Redesigning a minibinder for a cyanobacterial PIN domain protein

The target is a PIN domain-containing protein from Cyanophyceae.

Target sequence: MILYKSVGNRRQTLIYLDTHIVVWLYAGLTAKLSDCAKHLINENKLYISPIVRLGLQYLYEIGRITEKSDDIVLELVSCLDLKVCKKDFNLIINQSVIK

Starting binder sequence: GEEEEVIVISEFDPEEFQKFWQKASKNNPPLKDFLETWLRAYERAKERGDPELAAIVFIGIINIFRLYLYKEGDDDFFPDI

A model of the two together, with the target as the first chain:
């Protein structure tokens, strides 16, 4: 569940949510979350990346969820202060280039 | 830059990823090569001290892996709601 952590001089905790977690929060299925995950979600800034936005839209298009990506995101922005990370896809490509 | 604690919340299963990796390495070299590109991006983001970018790339790897499992008929990829 907690898959990645870095350390630094100043301890600000940023929580990045994977697609499943976003769906569960939107649907009110909080029993699927561990107590640790619930605590982190309640106590910290919440983010998603553009990949999660795309994943949600895909799920809608194949009929696995009934709400469009943008509607889910807007609701969670409103009720949980969810933020969409502004780092763009070009940064991913730049990191992948072999010299 | 300033270092931050970045935590990814996911139901990712490392043992399932290892099985997938072994299967892809044997049966689907182009998929393995594509994922290695993403893995390099992940490691470079960590080396540069950009934990948010590292988290974004990591989630991308997880989603490629899960889409592959869905294509293989794994109904648990994204549970219905």
């Amino acid at each position: 569940m907690i898959l990645y952590k870095s350390v630094g001089n100043r301890r600000q905790t940023l929580i990045y949510l994977d697609t499943h977690i976003v769906v569960w929060l939107y649907a009110g299925l909080t029993a699927k979350l561990s107590d640790c995950a619930k605590h982190l979600i309640n106590e910290n800034k919440l983010y998603i990346s553009p990949i999660v936005r795309l994943g949600l839209q895909y799920l809608y298009e194949i009929g696995r969820i009934t709400e469009k990506s943008d509607d889910i995101v807007l609701e969670l922005v409103s009720c949980l202060d969810l933020k969409v990370c502004k780092k763009d896809f070009n940064l991913i490509i730049n990191q992948s280039v072999i010299k | 830059g300033e270092e931050e604690e970045v935590i990814v919340i996911s139901e990712f299963d490392p043992e399932e990823f290892q099985k997938f990796w072994q299967k892809a390495s044997k049966n689907n070299p182009p998929l393995k090569d594509f994922l290695e590109t993403w893995l390099r991006a992940y490691e470079r983001a960590k080396e540069r001290g950009d934990p948010e970018l590292a988290a974004i790339v990591f989630i991308g790897i997880i989603n490629i892996f899960r889409l592959y499992l869905y294509k293989e008929g794994d109904d648990d990829f994204f549970p219905d709601i």

All structures here are predicted, and every binding outcome is computed from them rather than measured.

1. The binder replacements Glu3→His and Val8→Leu leave predicted binding about the same. In the binder's strand, Leu8 keeps the backbone hydrogen bond to target Leu3 and adds packing against target Leu3 and Tyr16, but binder Ala55 loses its contact with that tyrosine. Loop position 3 stays peripheral. The starting design remains the parent sequence.

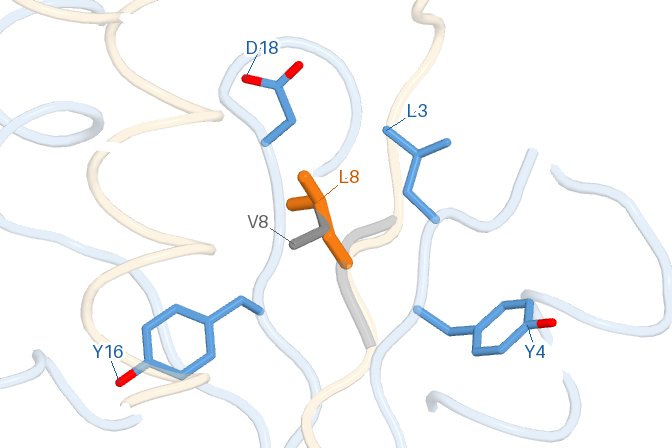
Val8→Leu, with the old side chain in gray, the new one in orange and target Leu3, Tyr4, Tyr16 and Asp18 in blue. Throughout, dashed lines are the polar contacts of just the one model drawn; a bond that most other predictions lack is treated as absent in the text.

2. Val6→Lys with Phe78→Leu is predicted to diminish binding greatly. In the parent sequence, Val6 rests against target Leu14 and Tyr16, and loop residue Phe78 against target His20 and Leu59. A charge may be unwelcome in the valine's nonpolar site, but this candidate cannot be placed reliably, so its contacts are unknown.

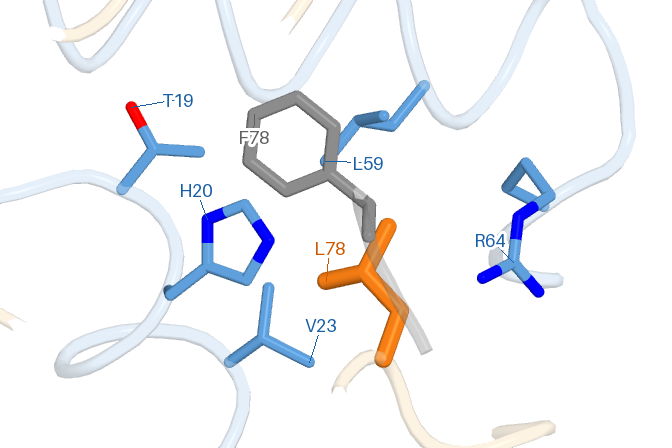
Phe78→Leu with target His20, Leu59 and Arg64.

3. With Asn63→Ser and Asp75→Ser, the modelled interaction is essentially unchanged. In the binder's third helix, the shorter Ser63 gives up hydrogen bonds to target Asp18 and Thr19, suggesting that they add little here. Position 75 holds target Arg64 through its backbone, which serine can do too.

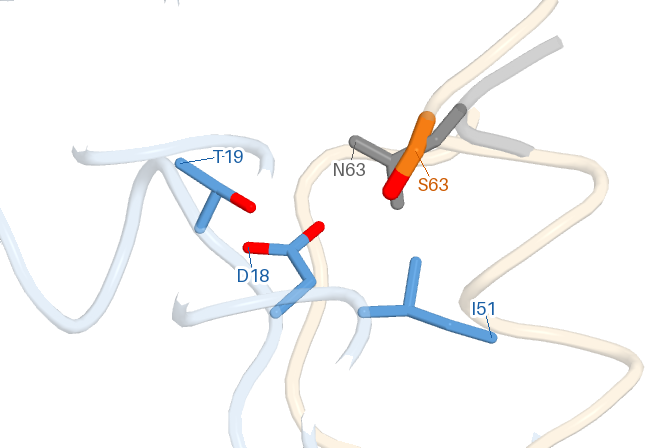
Asn63→Ser with target Asp18, Thr19 and Ile51.

4. Glu3→Phe and Val8→Met make little difference to the calculation. Phe3 lies against target Gly8, Asn9 and Arg10, while Met8 moves its backbone hydrogen bond from target Leu3 to Tyr4. Extra contact at the fringe need not bring a predicted gain.

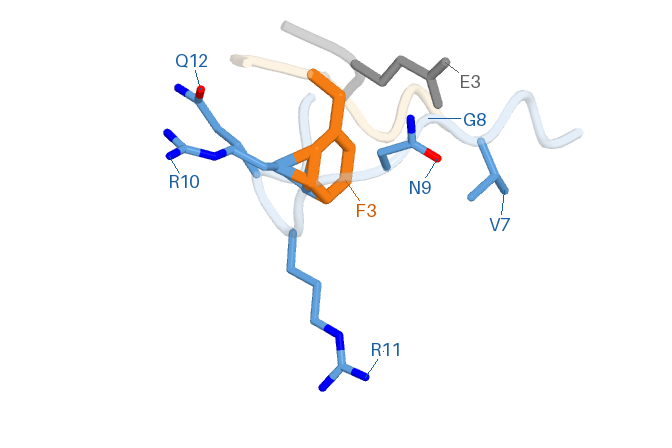
Glu3→Phe with target Gly8, Asn9 and Arg10.

5. Ile56→Val and Asn63→Asp, both in the third helix, are predicted to improve binding. The smaller Val56 still meets target Ser49 and Lys87, exchanging target Tyr16 and Cys85 for Ile51. Asp63 retains only the hydrogen bond to target Thr19. Elsewhere, binder Ser10 and Pro14 engage target Ile2, so the benefit may be indirect. This candidate becomes the parent sequence.

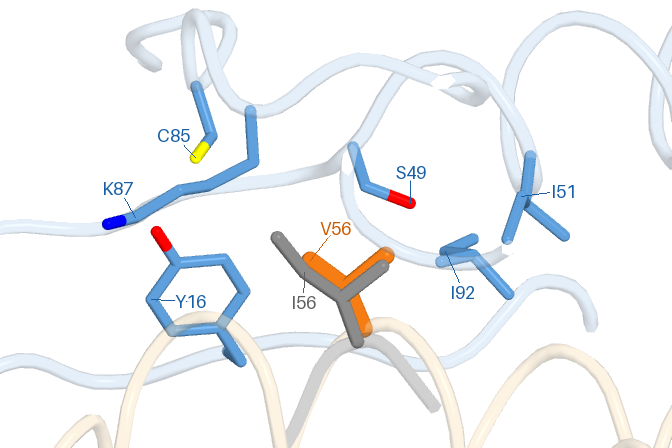
Ile56→Val with target Tyr16, Ser49, Ile51 and Lys87.

6. Val6→His plus Asp80→Met is strongly disfavored by the calculation. His6 hydrogen-bonds to target Tyr16 but loses a backbone bond to target Ser6, and neighboring binder Glu5 loses its salt bridge to target Lys5. The polar ring may disturb a strand that valine suits well. Position 80 has little contact either way.

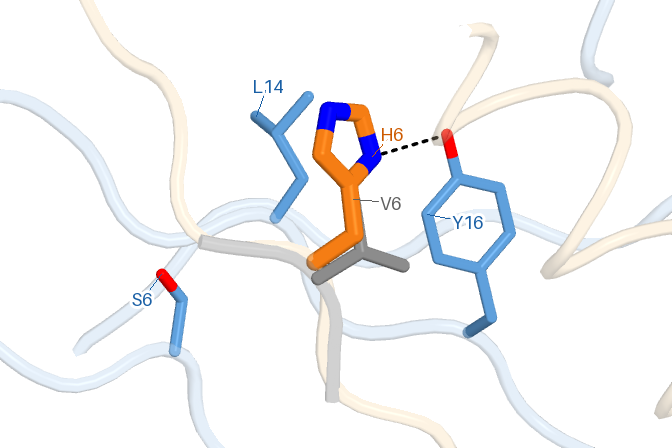
Val6→His with target Ser6, Leu14 and Tyr16.

7. After Ile9→Ser and Ala41→Tyr, the modelled interaction gets much weaker. Ile9 sits in a hydrophobic pocket of target Ile15, Leu17, Ile21, Ala37, Leu40 and Ile41. Small, polar serine loses all of this, and the binder shifts. The lost anchor is a likely cause, though bulky Tyr41 in the second helix, now against target Ile92 and Ile93, may contribute.

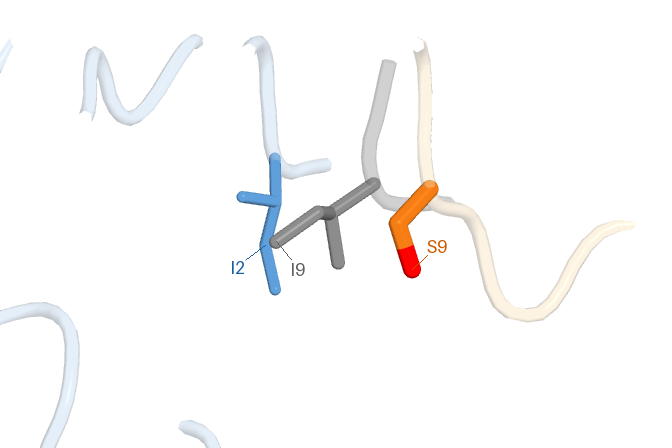
Ile9→Ser with target Ile2, the old binder superimposed on the new pose.

8. Ala45→Thr and Ala55→Tyr are predicted to impair binding severely. Position 45 only grazes target Gln95 in both forms. In the third helix, Ala55 fits against target Tyr16, whereas Tyr55 finds no stable partner, perhaps because the space is too tight for a ring.

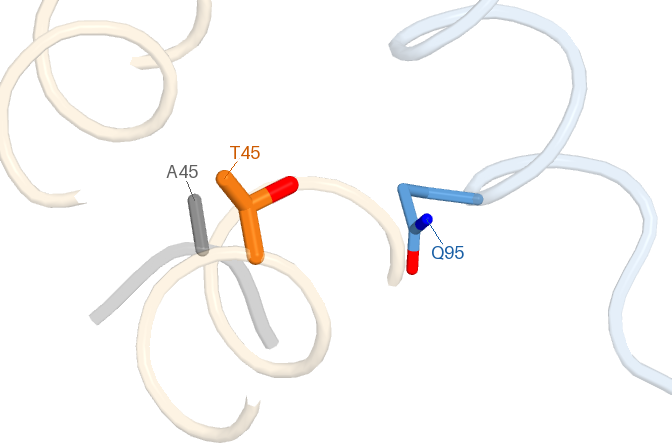
Ala45→Thr with target Gln95.

9. Arg66→Tyr with Asp74→Leu is predicted to boost binding greatly. In the third helix, Tyr66 trades a salt bridge with target Asp18 for a hydrogen bond and packs against both Asp18 and His20 of the target. Binder Asp75 gains a salt bridge to target Arg64, and binder Glu11 a hydrogen bond to target Trp24. A ring with a polar tip plausibly suits this patch, although Leu74, without lasting target contact, could help by reshaping its loop. Both replacements are carried forward.

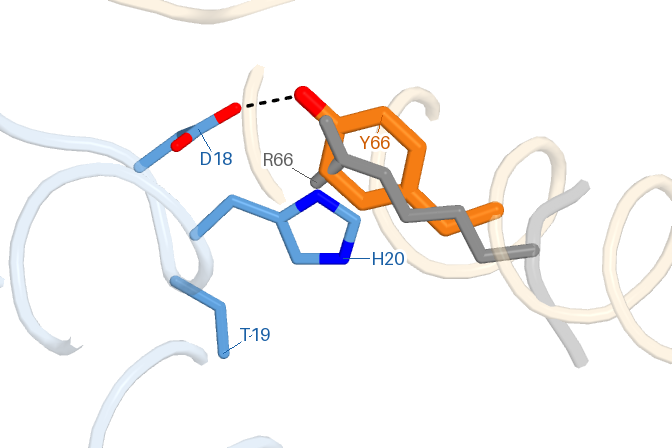
Arg66→Tyr with target Asp18, Thr19 and His20.

10. Glu52→Gly and Ile62→Asn make the modelled interaction far weaker. Glu52 lies against target Leu14, Tyr16 and Lys87 and hydrogen-bonds to the tyrosine. Glycine removes that side chain and may loosen the third helix. A new hydrogen bond from Asn62 to target Asp18 evidently does not compensate.

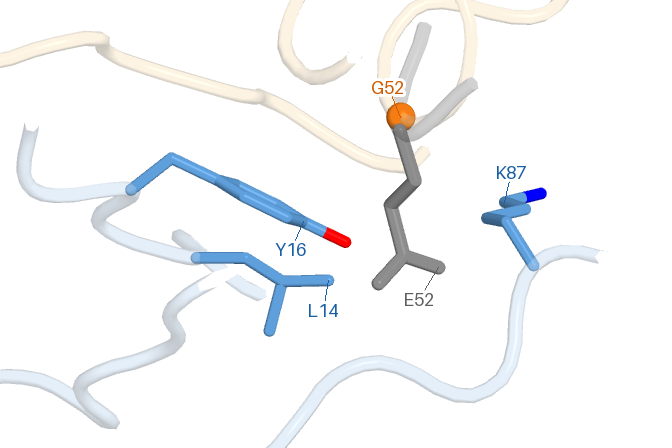
Glu52→Gly with target Leu14, Tyr16 and Lys87.

11. The candidate with Asp75→Asn and Phe77→Tyr is heavily disfavored by the calculation. Neutral Asn75 forfeits the salt bridge to target Arg64. Phe77 packs among target His20, Val23, Trp24, Leu59 and Arg64, of which Tyr77 keeps only His20. Either loss could loosen the binder's terminal loop.

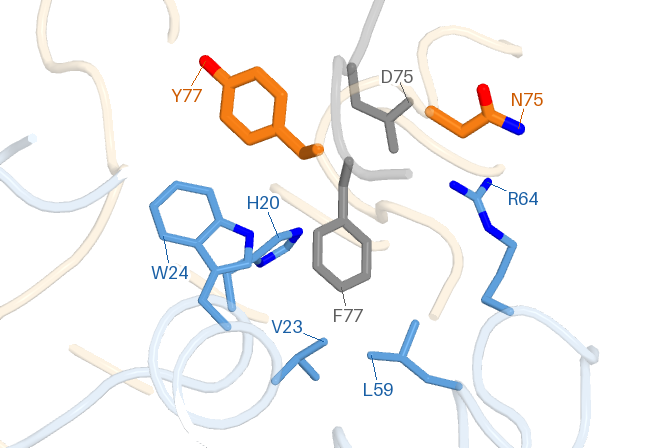
Phe77→Tyr and Asp75→Asn with target His20, Val23, Trp24, Leu59 and Arg64.

12. Glu5→Asn with Phe77→Leu is predicted to diminish binding sharply. Asn5 preserves the strand's backbone pairing but loses the salt bridge to target Lys5 and the hydrogen bond to target Thr13. Leu77 has no consistent hold on the target. The two costs cannot be separated.

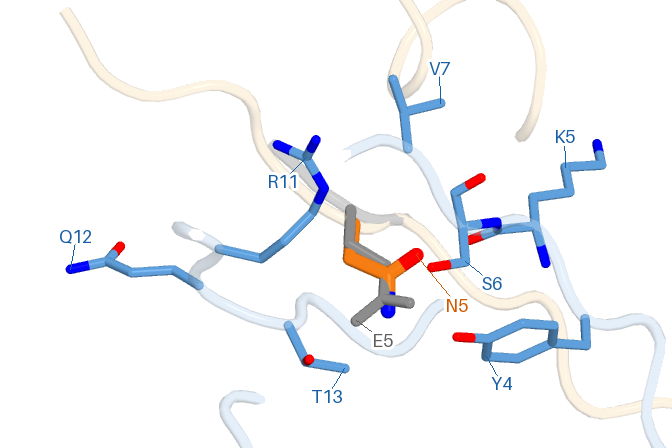
Glu5→Asn with target Lys5, Arg11, Gln12 and Thr13.

13. With Glu4→Ser and Ser10→Lys, the modelled interaction weakens markedly. These loop positions flank the strand. Ser4 settles against target Leu14, but Lys10 loses the contact with target Asp18 despite their opposite charges. Binder Glu11 also loses hydrogen bonds to target His20 and Trp24, hinting that a long side chain disrupts this loop.

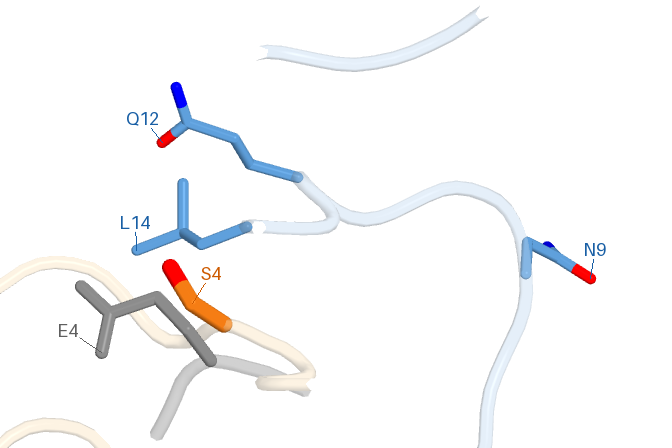
Glu4→Ser with target Asn9, Gln12 and Leu14.

14. Glu3→Pro and Leu67→Arg are favored by the calculation. Pro3 only brushes the target, while Arg67 lies against target Tyr58 as leucine does. One helical turn away, binder Tyr70 gains packing and a hydrogen bond with target His20, and binder Ser10 regains its hydrogen bond to target Asp18. These adjustments may explain the gain. The pair joins the parent sequence.

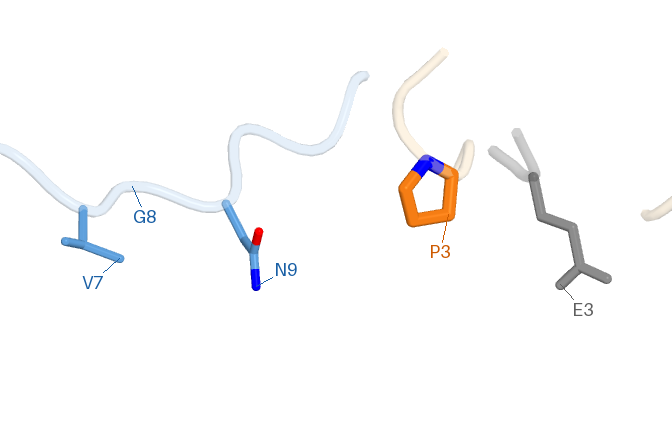
Glu3→Pro with target Val7, Gly8 and Asn9.

15. Tyr70→Val and Phe77→Tyr are predicted to impair binding greatly. Tyr70 spans target His20, Tyr58, Leu59 and Ile62, a surface that short valine scarcely reaches. Tyr77 again loses packing with target Val23, Trp24 and Leu59, possibly because its hydroxyl fits this nonpolar patch poorly.

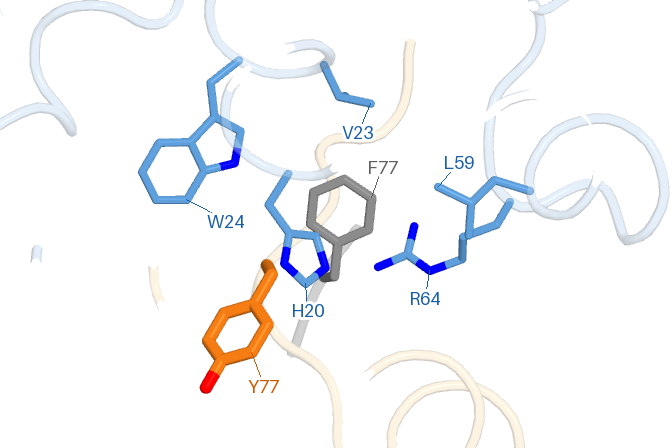
Phe77→Tyr with target His20, Val23, Trp24 and Leu59.

16. Val6→Ala plus Leu53→Phe gives a much weaker modelled interaction. Ala6 loses close packing with target Leu14 and Tyr16. In the third helix, Phe53 keeps target Ile92 but exchanges target Phe89 for Lys87 and Leu91. The binder shifts, perhaps from too little bulk at one site and too much at the other.

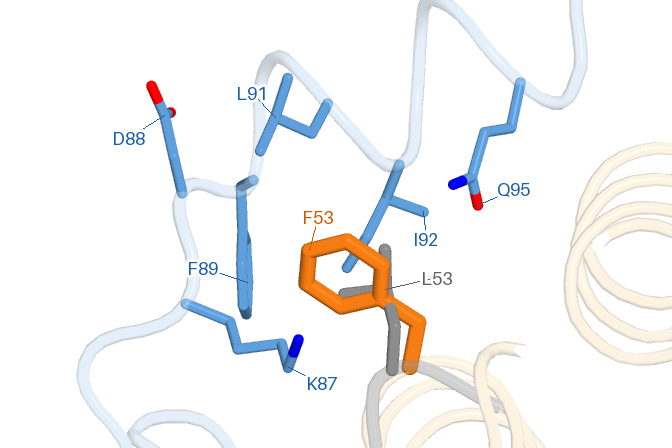
Leu53→Phe with target Lys87, Phe89, Leu91 and Ile92.

17. Glu5→Ile and Phe77→Leu are predicted to diminish binding. Leu77 retains the phenylalanine's packing partners this time. Ile5, however, loses backbone bonds to target Gln12 and Leu14, and binder Glu4 takes over the bond to Gln12. The strand appears to slip out of register, which may account for the decline.

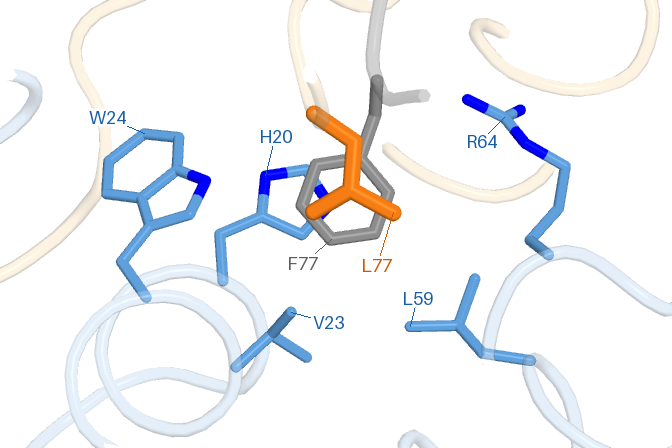
Phe77→Leu with target His20, Val23, Trp24 and Leu59.

18. Glu2→Leu with Glu11→Tyr is strongly disfavored by the calculation. Glu11 hydrogen-bonds to target His20 and Trp24 and, through its backbone, to target Asp18. Tyr11 merely leans on Trp24. Losing this polar network probably outweighs the new contact between binder Leu2 and target Arg11.

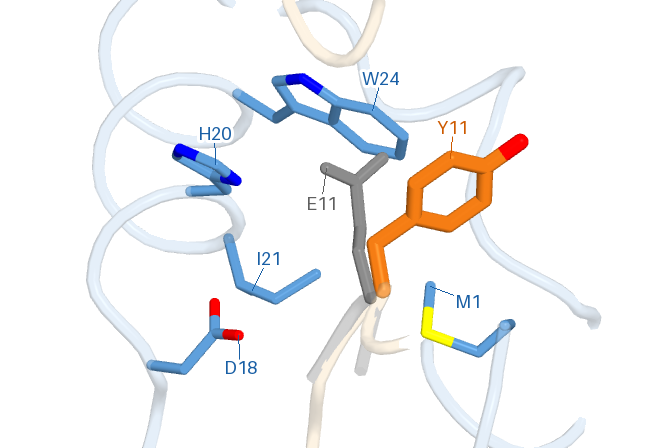
Glu11→Tyr with target Asp18, His20 and Trp24.

19. With Trp38→Leu and Phe77→Leu, the modelled interaction gets weaker. Trp38 reaches from the second helix to target Ile51, a contact that Leu38 lacks. Leu77 forms a backbone hydrogen bond to target Trp24 but no longer packs against it. Both leucines may be too small to stand in for the rings.

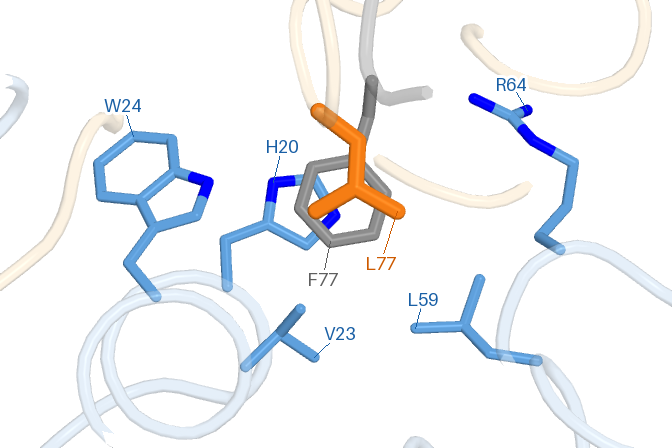
Phe77→Leu with target His20, Val23, Trp24, Leu59 and Arg64.

The best design overall is candidate 14, which carries Glu3→Pro, Ile56→Val, Asn63→Asp, Arg66→Tyr, Leu67→Arg and Asp74→Leu. It is predicted to bind far better than the starting design, and its interface is modelled with confidence.

Final binder sequence: GEPEEVIVISEFDPEEFQKFWQKASKNNPPLKDFLETWLRAYERAKERGDPELAAVVFIGIIDIFYRYLYKEGLDDFFPDI

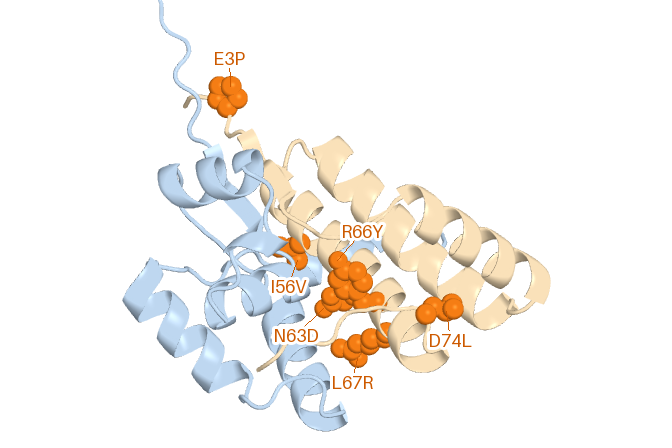
The final complex, with the target in pale blue, the binder in pale orange and side chains that differ from the start as orange spheres.

Because the replacements come in pairs, preferences at single positions are inferences. The predictions favor a binder strand paired in register with the target backbone from Gln12 to Asp18, with branched hydrophobic side chains: Val6 against target Leu14 and Tyr16, and Ile9 in the nonpolar pocket. Just beyond, they favor a small Ser10 beside target Asp18 and a hydrogen-bonding Glu11 beside target His20 and Trp24.

In the binder's helices, the predictions favor a large Trp38, along with Glu52 and a small Ala55 around target Tyr16, aliphatic residues at 53 and 56, and tyrosines at 66 and 70 that combine packing and hydrogen bonds around target Asp18 and His20. In the terminal loop, they favor Asp75 opposite target Arg64 and Phe77 on the patch formed by target Val23, Trp24 and Leu59. Binder positions 3, 8 and 63 appear tolerant.

The calculations argue against polar residues at the binder's hydrophobic anchors, extra bulk at positions 10 and 55, trimming the side chains at 6, 38, 52 or 70, and exchanging Phe77 for tyrosine or leucine.